The target is the mRNA interferase HigB from Escherichia coli O6:H1.

Target sequence: MHIISKAPFEECARKYPNDALALHSLYRVIKETDFSTPEEMRTAFPNLDNFKYRNKWYVLDVGGNNLRVIAYINFVNKRFFVKHITNHAEYDKLTRYYRENKE

Starting nanobody, numbered sequentially rather than by an antibody scheme: EVQLVESGGGVVQPGGSLRLSCAASGFNFRFLIMYWYRQAAGIERELIASISSGGSAEYVDSVKGRFTISRDNSENTMYLQMNSLRAEDTGLYYCASFAVPLSPRGGARFYWGQGTLVTVSS

The two are predicted to dock like this:
């Protein structure tokens, strides 16, 4: 898929050095594979989940559940746009924010 | 259960050849990026080769032209063919992958095998 920006992956890898290899590897899998549907993507990422409060937003757990990637994914034009890469505490805050600020 | 199991290590003379194998279980192998790392005594573990899910291979300069990484998705196995071995190739060779386990469910992370020892000496 076309990843709109590599910068979130690089920034997060610097902030969490122990997860850097996992983040770079995730970037490579997404970049090198064209997923046509959420169901097809779940065959590679069984933990792919919908982000409840935004349409076409998805959540991936990375680093053995240490980090969460929140991304907009368009399966028609094969585009992947990272919105956030967070730990669990930041994820809970973001979930609360988006619940209170629905589109 | 998630496992990566290396085999094929041994003692070989300089200029000799070895073929390493890595059997993977507990993953959907066809989507994995597979990696070979090596570790010489007193040195940090280094990446030497990788192979994408589609079979595209990358190598570090020190092994390029001598080592060949390959995969067989029907056998859930990755290989490393090592030719023209040198004393500097001595070390513990690790199979690794970035993956999500099929069961139990967990986040995507990097998984390591236990390693197989390669010794290149006269």
């Amino acid at each position: 898929m076309h990843i709109i920006s590599k910068a979130p992956f690089e920034e997060c890898a610097r902030k969490y050095p122990n997860d850097a290899l996992a983040l770079h590897s995730l970037y490579r899998v997404i970049k090198e594979t064209d997923f046509s549907t959420p169901e097809e993507m779940r065959t590679a990422f069984p933990n792919l989940d919908n982000f409840k409060y935004r349409n076409k937003w998805y959540v991936l757990d990375v680093g053995g559940n240490n980090l969460r990637v929140i991304a907009y994914i368009n399966f028609v034009n094969k585009r992947f746009f990272v919105k956030h890469i967070t730990n669990h505490a930041e994820y809970d805050k973001l979930t609360r924010y988006y619940r209170e600020n629905k589109e | 259960e998630v496992q990566l199991v290396e085999s094929g290590g041994g003692v070989v003379q300089p200029g000799g050849s070895l073929r390493l194998s890595c059997a993977a279980s507990g993953f959907n192998f066809r989507f994995l990026i597979m990696y070979w790392y090596r570790q010489a005594a007193g040195i940090e573990r280094e990446l030497i080769a990788s192979i994408s899910s589609g079979g595209s291979a990358e190598y570090v300069d020190s092994v390029k032209g001598r080592f060949t990484i390959s995969r067989d998705n029907s056998e859930n196995t990755m290989y490393l063919q090592m030719n023209s071995l040198r004393a500097e190739d001595t070390g513990l060779y690790y199979c690794a992958s970035f993956a999500v386990p099929l069961s139990p469910r967990g986040g995507a992370r990097f998984y390591w095998g236990q390693g197989t020892l390669v010794t290149v000496s006269s």

Every structure and every effect on binding described here is a computed prediction, not a measurement.

## Mutant 1

Is the N28R/S53I/L102R mutant predicted to be a stronger binder than the starting nanobody? No, it comes out about equivalent, so the start remains the parent sequence.

Arginine at binder position 28 keeps asparagine's hydrogen bond to the backbone of target T43 and also rests against that residue. Binder I53 only grazes the target, and R102 finds no lasting partner. Packing grows elsewhere, but binder Y35 loses its hydrogen bond to target S25, so gains and losses may cancel.

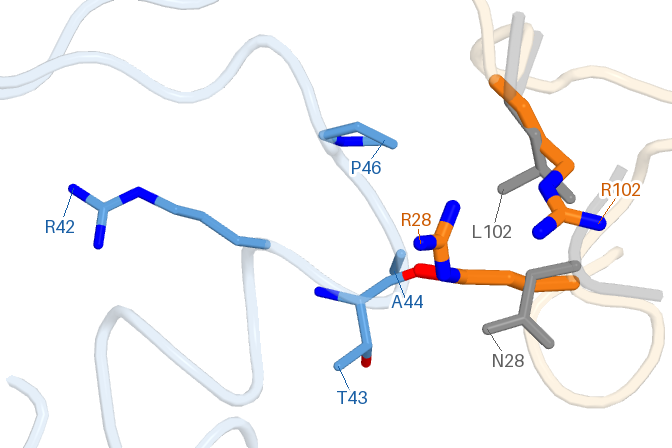
N28R and L102R near target R42, T43, A44 and P46, with old side chains gray, new ones orange and target residues blue. Here and below, any dashes link polar atoms that lie close in one sampled model; a bond that most other predictions lack is treated as absent in the text.

## Mutant 2

What does S52I/A108T/F110Y do to the binder's predicted affinity? It lowers it.

In the parent sequence, binder A108 pairs backbone to backbone with target D61 and G63, binder F110 lies against target L21, and binder S52 makes only faint contact. The mutant cannot be placed reliably, so its contacts are unknown. Branched threonine might disturb the backbone pairing, or tyrosine's hydroxyl might sit poorly beside leucine.

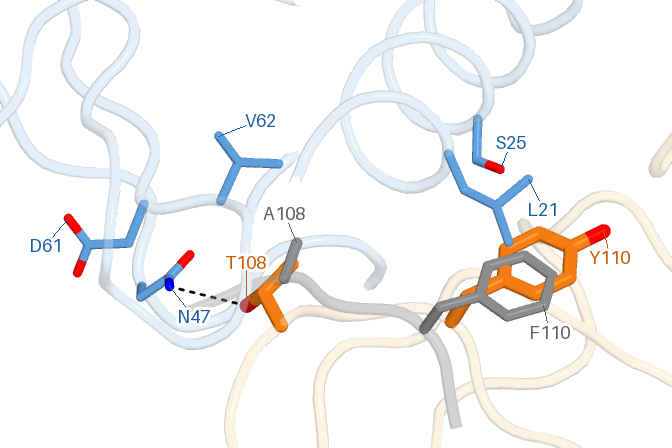
A108T and F110Y with target L21, S25, N47, D61 and V62.

## Mutant 3

Does N28S/Y35A/V100L make this a weaker binder in the model? Yes, weaker.

Beforehand, binder N28 and Y35 hydrogen-bond to target T43 and S25 respectively, and binder V100 nestles against target F45 and P46. No dependable complex emerges afterward. Alanine cannot supply tyrosine's hydrogen bond, a plausible cost, though the other swaps may share the blame.

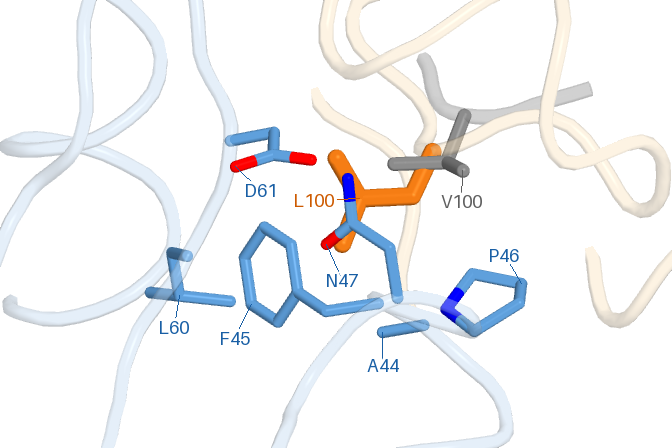
V100L with target A44, F45, P46, N47, L60 and D61.

## Mutant 4

Is the I33L/L102R/F110Y mutant expected to bind less well than the parent sequence? Yes, less well.

Binder I33 originally leans on target R28 and V29, binder F110 on target L21, and binder L102 just brushes target P46. The mutant's position is uncertain. Leucine keeps isoleucine's greasiness but moves its branch, so shape may matter at binder position 33.

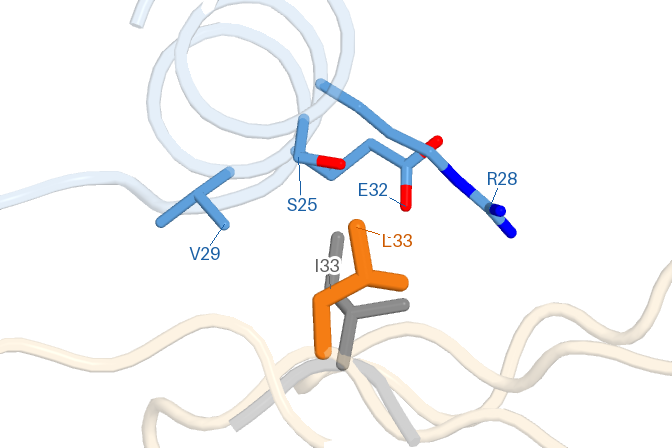
I33L with target S25, R28, V29 and E32.

## Mutant 5

Is the I33L/A108G/F110Y mutant modelled as a stronger binder than the parent sequence? No, as a weaker one.

Again the docking is unsettled. Glycine could in principle keep the backbone bonds of binder A108 to target D61 and G63, but it makes a loop floppier. Sharing I33L and F110Y with the previous mutant casts suspicion on those swaps without isolating either.

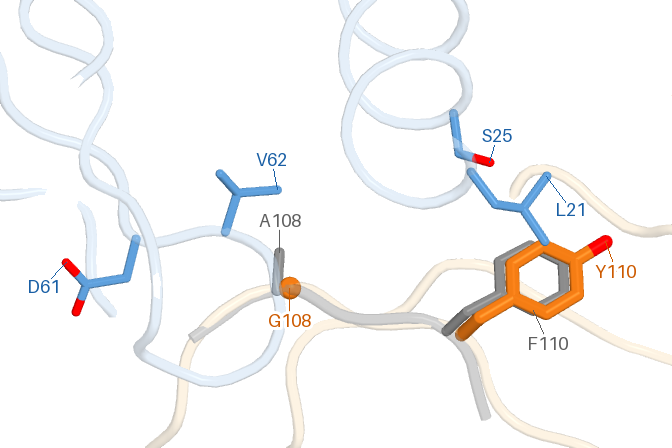
A108G and F110Y with target L21, S25, D61 and V62.

## Mutant 6

What does S50Y/A108V do to computed affinity? It brings it down.

Both swaps enlarge small binder residues that approach the target closely: S50 hydrogen-bonds to target R28, and A108 to the backbone of target D61 and G63. Crowding is a reasonable guess, but the new arrangement is too doubtful to confirm it.

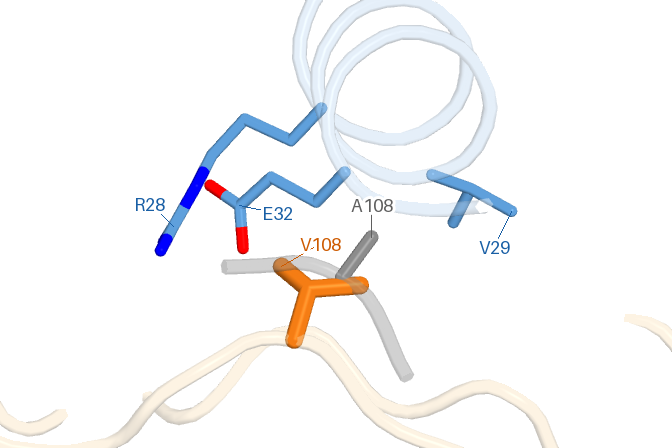
A108V with target R28, V29 and E32, the old binder laid onto the new pose.

## Mutant 7

Is F98Y/F110L predicted to make this a weaker binder? Yes, it is.

Binder F98 normally sits against A22, S25 and L26 on a target helix, and binder F110 covers neighboring target L21. The mutant has no trustworthy placement. Burying a new hydroxyl at binder position 98 could be costly, though that effect cannot be separated from F110L.

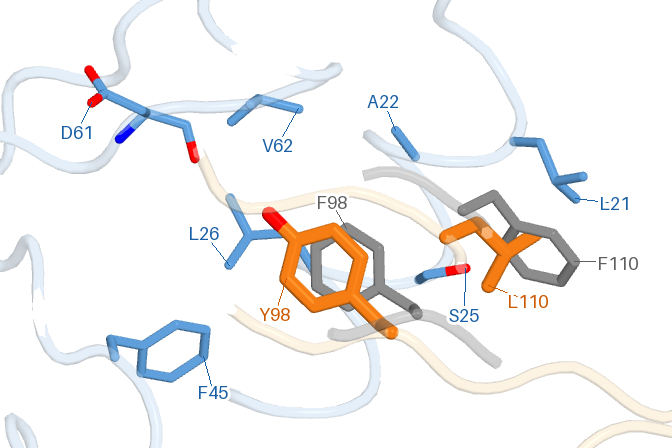
F98Y and F110L with target L21, A22, S25, L26, F45, D61 and V62.

## Mutant 8

Does the I33Q/F98T/G107N mutant bind less well than the parent sequence in the model? Yes, less well.

Polar side chains replace binder I33 and F98, which lie along the target helix from A22 to V29. Binder G107, which skims the target loop around G64, gains a side chain. Lost hydrophobic packing is a likely cause, although no clear binding mode survives to show it.

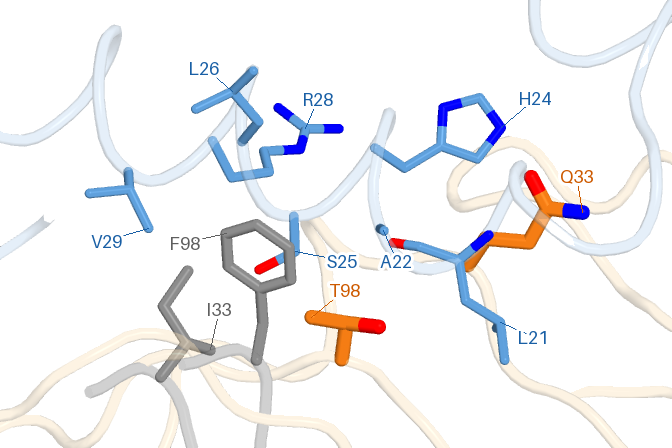
F98T and I33Q with target L21, A22, H24, S25, L26, R28 and V29.

## Mutant 9

Is the E58D/F110I mutant predicted to be a stronger binder than the parent sequence? Yes, far stronger, and it becomes the new parent sequence.

Binder E58 hardly meets target R28, whereas the shorter D58 forms a salt bridge with it, presumably because the same charge is better positioned. Binder I110 keeps the contact with target L21 and adds A22, while binder I33 now reaches target S25. Either swap, or both, could drive the gain.

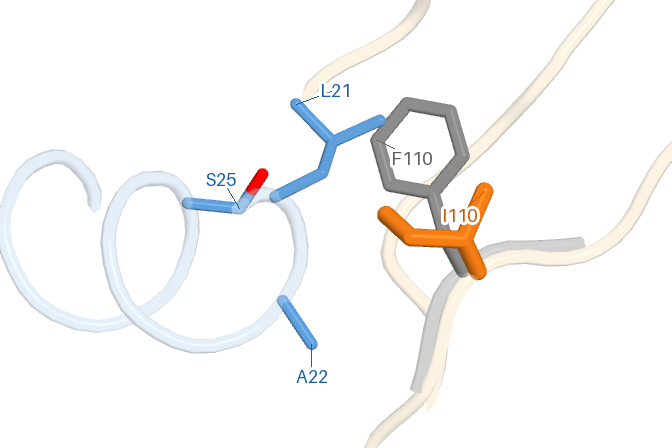
F110I with target L21, A22 and S25.

## Mutant 10

What does S53N/P101G/L102R do to expected affinity? It lowers it, and the swaps are dropped.

Binder N53 gains a hydrogen bond to target T33, and the backbone of binder G54 bonds to target E32. Binder positions 101 and 102 hold no steady contact before or after. However, target R28 loses both its hydrogen bond to binder S50 and its salt bridge to binder D58, which seems to outweigh the new bonds.

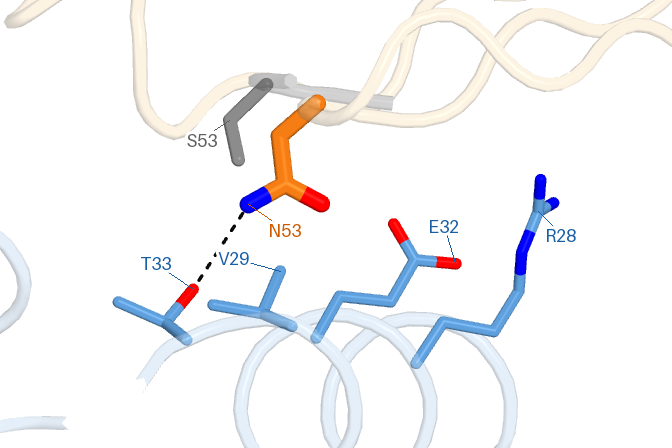
S53N with target R28, V29, E32 and T33.

## Mutant 11

Does S52R/F98Q/R109L weaken predicted binding? Yes, by a wide margin.

In the parent sequence, binder F98 fills a largely hydrophobic patch including target L26, V29, F45 and V62, and binder R109 lies over target G63 and G64. Glutamine probably suits that patch poorly, and arginine at binder position 52 might repel nearby target R28. The mutant's placement is too unsure to check either idea.

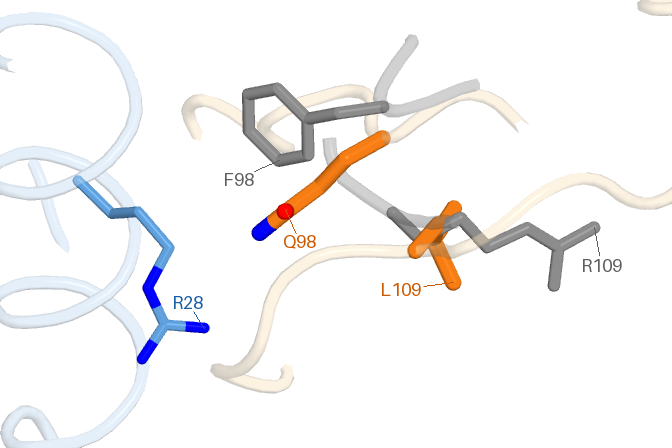
F98Q and R109L with target R28, the old binder superimposed on the new pose.

## Mutant 12

Is the I33M/S52F/P101G mutant expected to bind less well than the parent sequence? No, it is predicted to bind better, and all three swaps carry forward.

Where binder S52 only skirted the helix, F52 presses against target V29 and E32, plausibly because a broad ring covers surface that serine cannot. Binder M33 keeps only target R28 of isoleucine's partners, and binder G101 grazes target P46. Binder R30 takes over from binder N28 in bonding to the backbone of target T43. Binder Y37 also meets target L21, while binder F31 leaves target T43 and A44. No single swap can claim the credit.

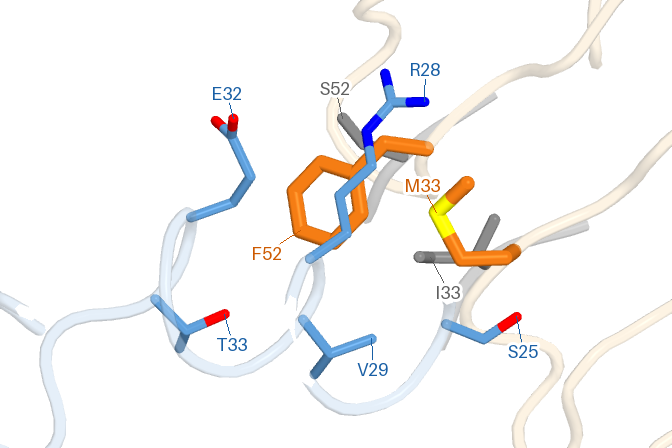
I33M and S52F with target S25, R28, V29, E32 and T33.

## Mutant 13

Is the N28G/F29Y/G54N mutant computed to be a stronger binder than the parent sequence? Yes, stronger, and it takes over as the parent sequence.

Binder positions 28 and 29 make no lasting target contact before or after, and binder N54 adds only a light touch on target E32. The contacts do not explain this gain.

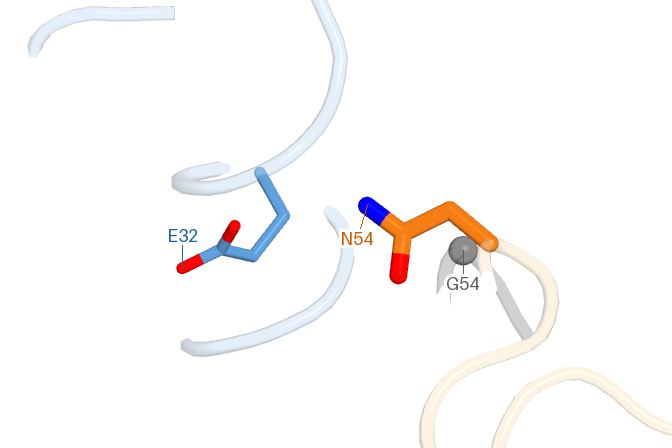
G54N with target E32.

## Mutant 14

What does R30N/F98M do to modelled affinity? It lowers it, so neither swap is kept.

Binder N30 retains arginine's bond to the backbone of target T43 and adds one to target A44. Binder M98 still meets target S25, L26 and V29 but lets go of A22 and V62. Despite some new packing around target A44 to P46, binder Y35 and Y37 lose target L21, and binder A108 loses its backbone bond to target G64. Flexible methionine may brace this interface less well than a ring.

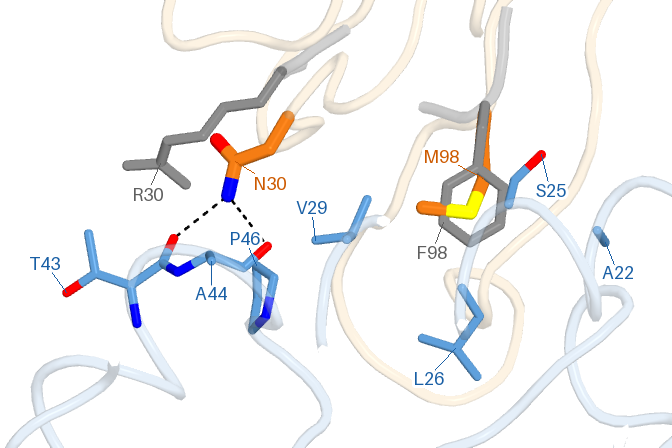
F98M and R30N with target A22, S25, L26, V29, T43, A44 and P46.

## Mutant 15

Does N54D/F98Y/L102V make this a weaker binder in the prediction? Yes, far weaker.

Binder N54 and L102 only brush the target, whereas binder F98 is lodged between the helix and target V62. The mutant yields no reliable complex. F98Y again accompanies a loss, suggesting the hydroxyl is unwelcome, but binder D54 could also repel target E32.

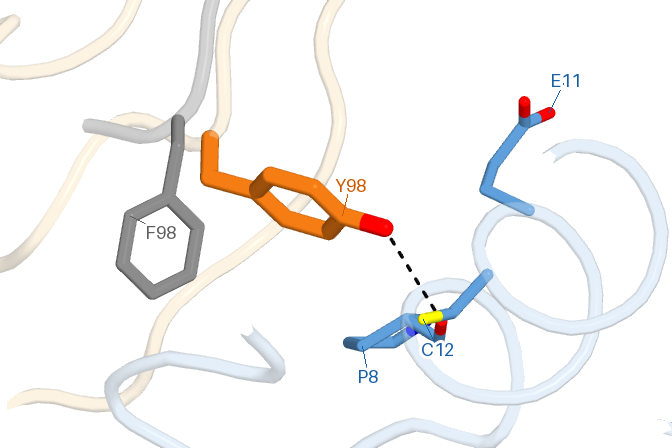
F98Y with target P8, E11 and C12, the old binder overlaid on the new pose.

## Mutant 16

Is the F52Y/G101I/G107E mutant predicted to bind less well than the parent sequence? No, about as well, and the parent sequence stays.

Binder Y52 keeps the ring's packing and hydrogen-bonds to target T33, while binder I101 still only grazes target P46. Binder E107 trades glycine's backbone pairing with target G64 for side-chain bonds to the backbone of target G64 and N65. Yet binder F98 loses target V62, and binder A108 its bond to target G63, so the additions may merely offset the losses.

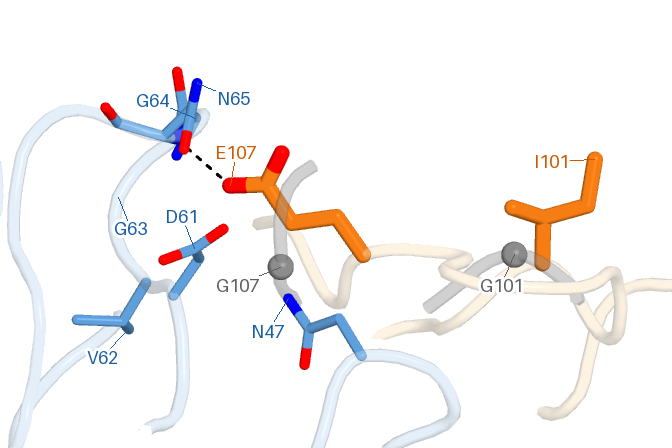
G107E and G101I with target N47 and D61 through N65.

## The resulting design

The best design is mutant 13, which carries N28G/F29Y/I33M/S52F/G54N/E58D/P101G/F110I. It is predicted to bind far better than the start, with a confidently modelled interface.

Its sequence: EVQLVESGGGVVQPGGSLRLSCAASGFGYRFLMMYWYRQAAGIERELIASIFSNGSADYVDSVKGRFTISRDNSENTMYLQMNSLRAEDTGLYYCASFAVGLSPRGGARIYWGQGTLVTVSS

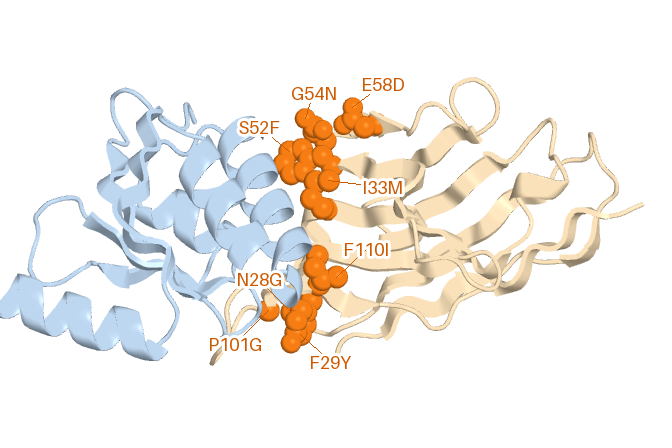
The whole final complex, with the target pale blue, the binder pale orange and side chains that differ from the start as orange spheres.

## What HigB wants from a binder

The predictions favor hydrophobic cover along the target helix from L21 to E32. On the binder, that means phenylalanine at 98, isoleucine at 110, an aromatic ring at 52 and methionine or isoleucine at 33, supported by L32, Y35 and Y37. They also favor short polar partners for target R28, with a salt bridge from binder D58 and a hydrogen bond from binder S50. Beside the helix, binder G107 and A108 pair with the backbone at target G63 and G64, binder V100 rests on target P46, and binder R30 bonds to the backbone of target T43.

The predictions discourage replacing binder F98, since every mutant that does so fares worse. The same holds for changing binder A108, putting tyrosine at binder position 110, or giving up the bonds to target R28. Because the swaps always come in groups, these preferences are inferences, and an added hydrogen bond looks worthwhile only if the existing contacts survive.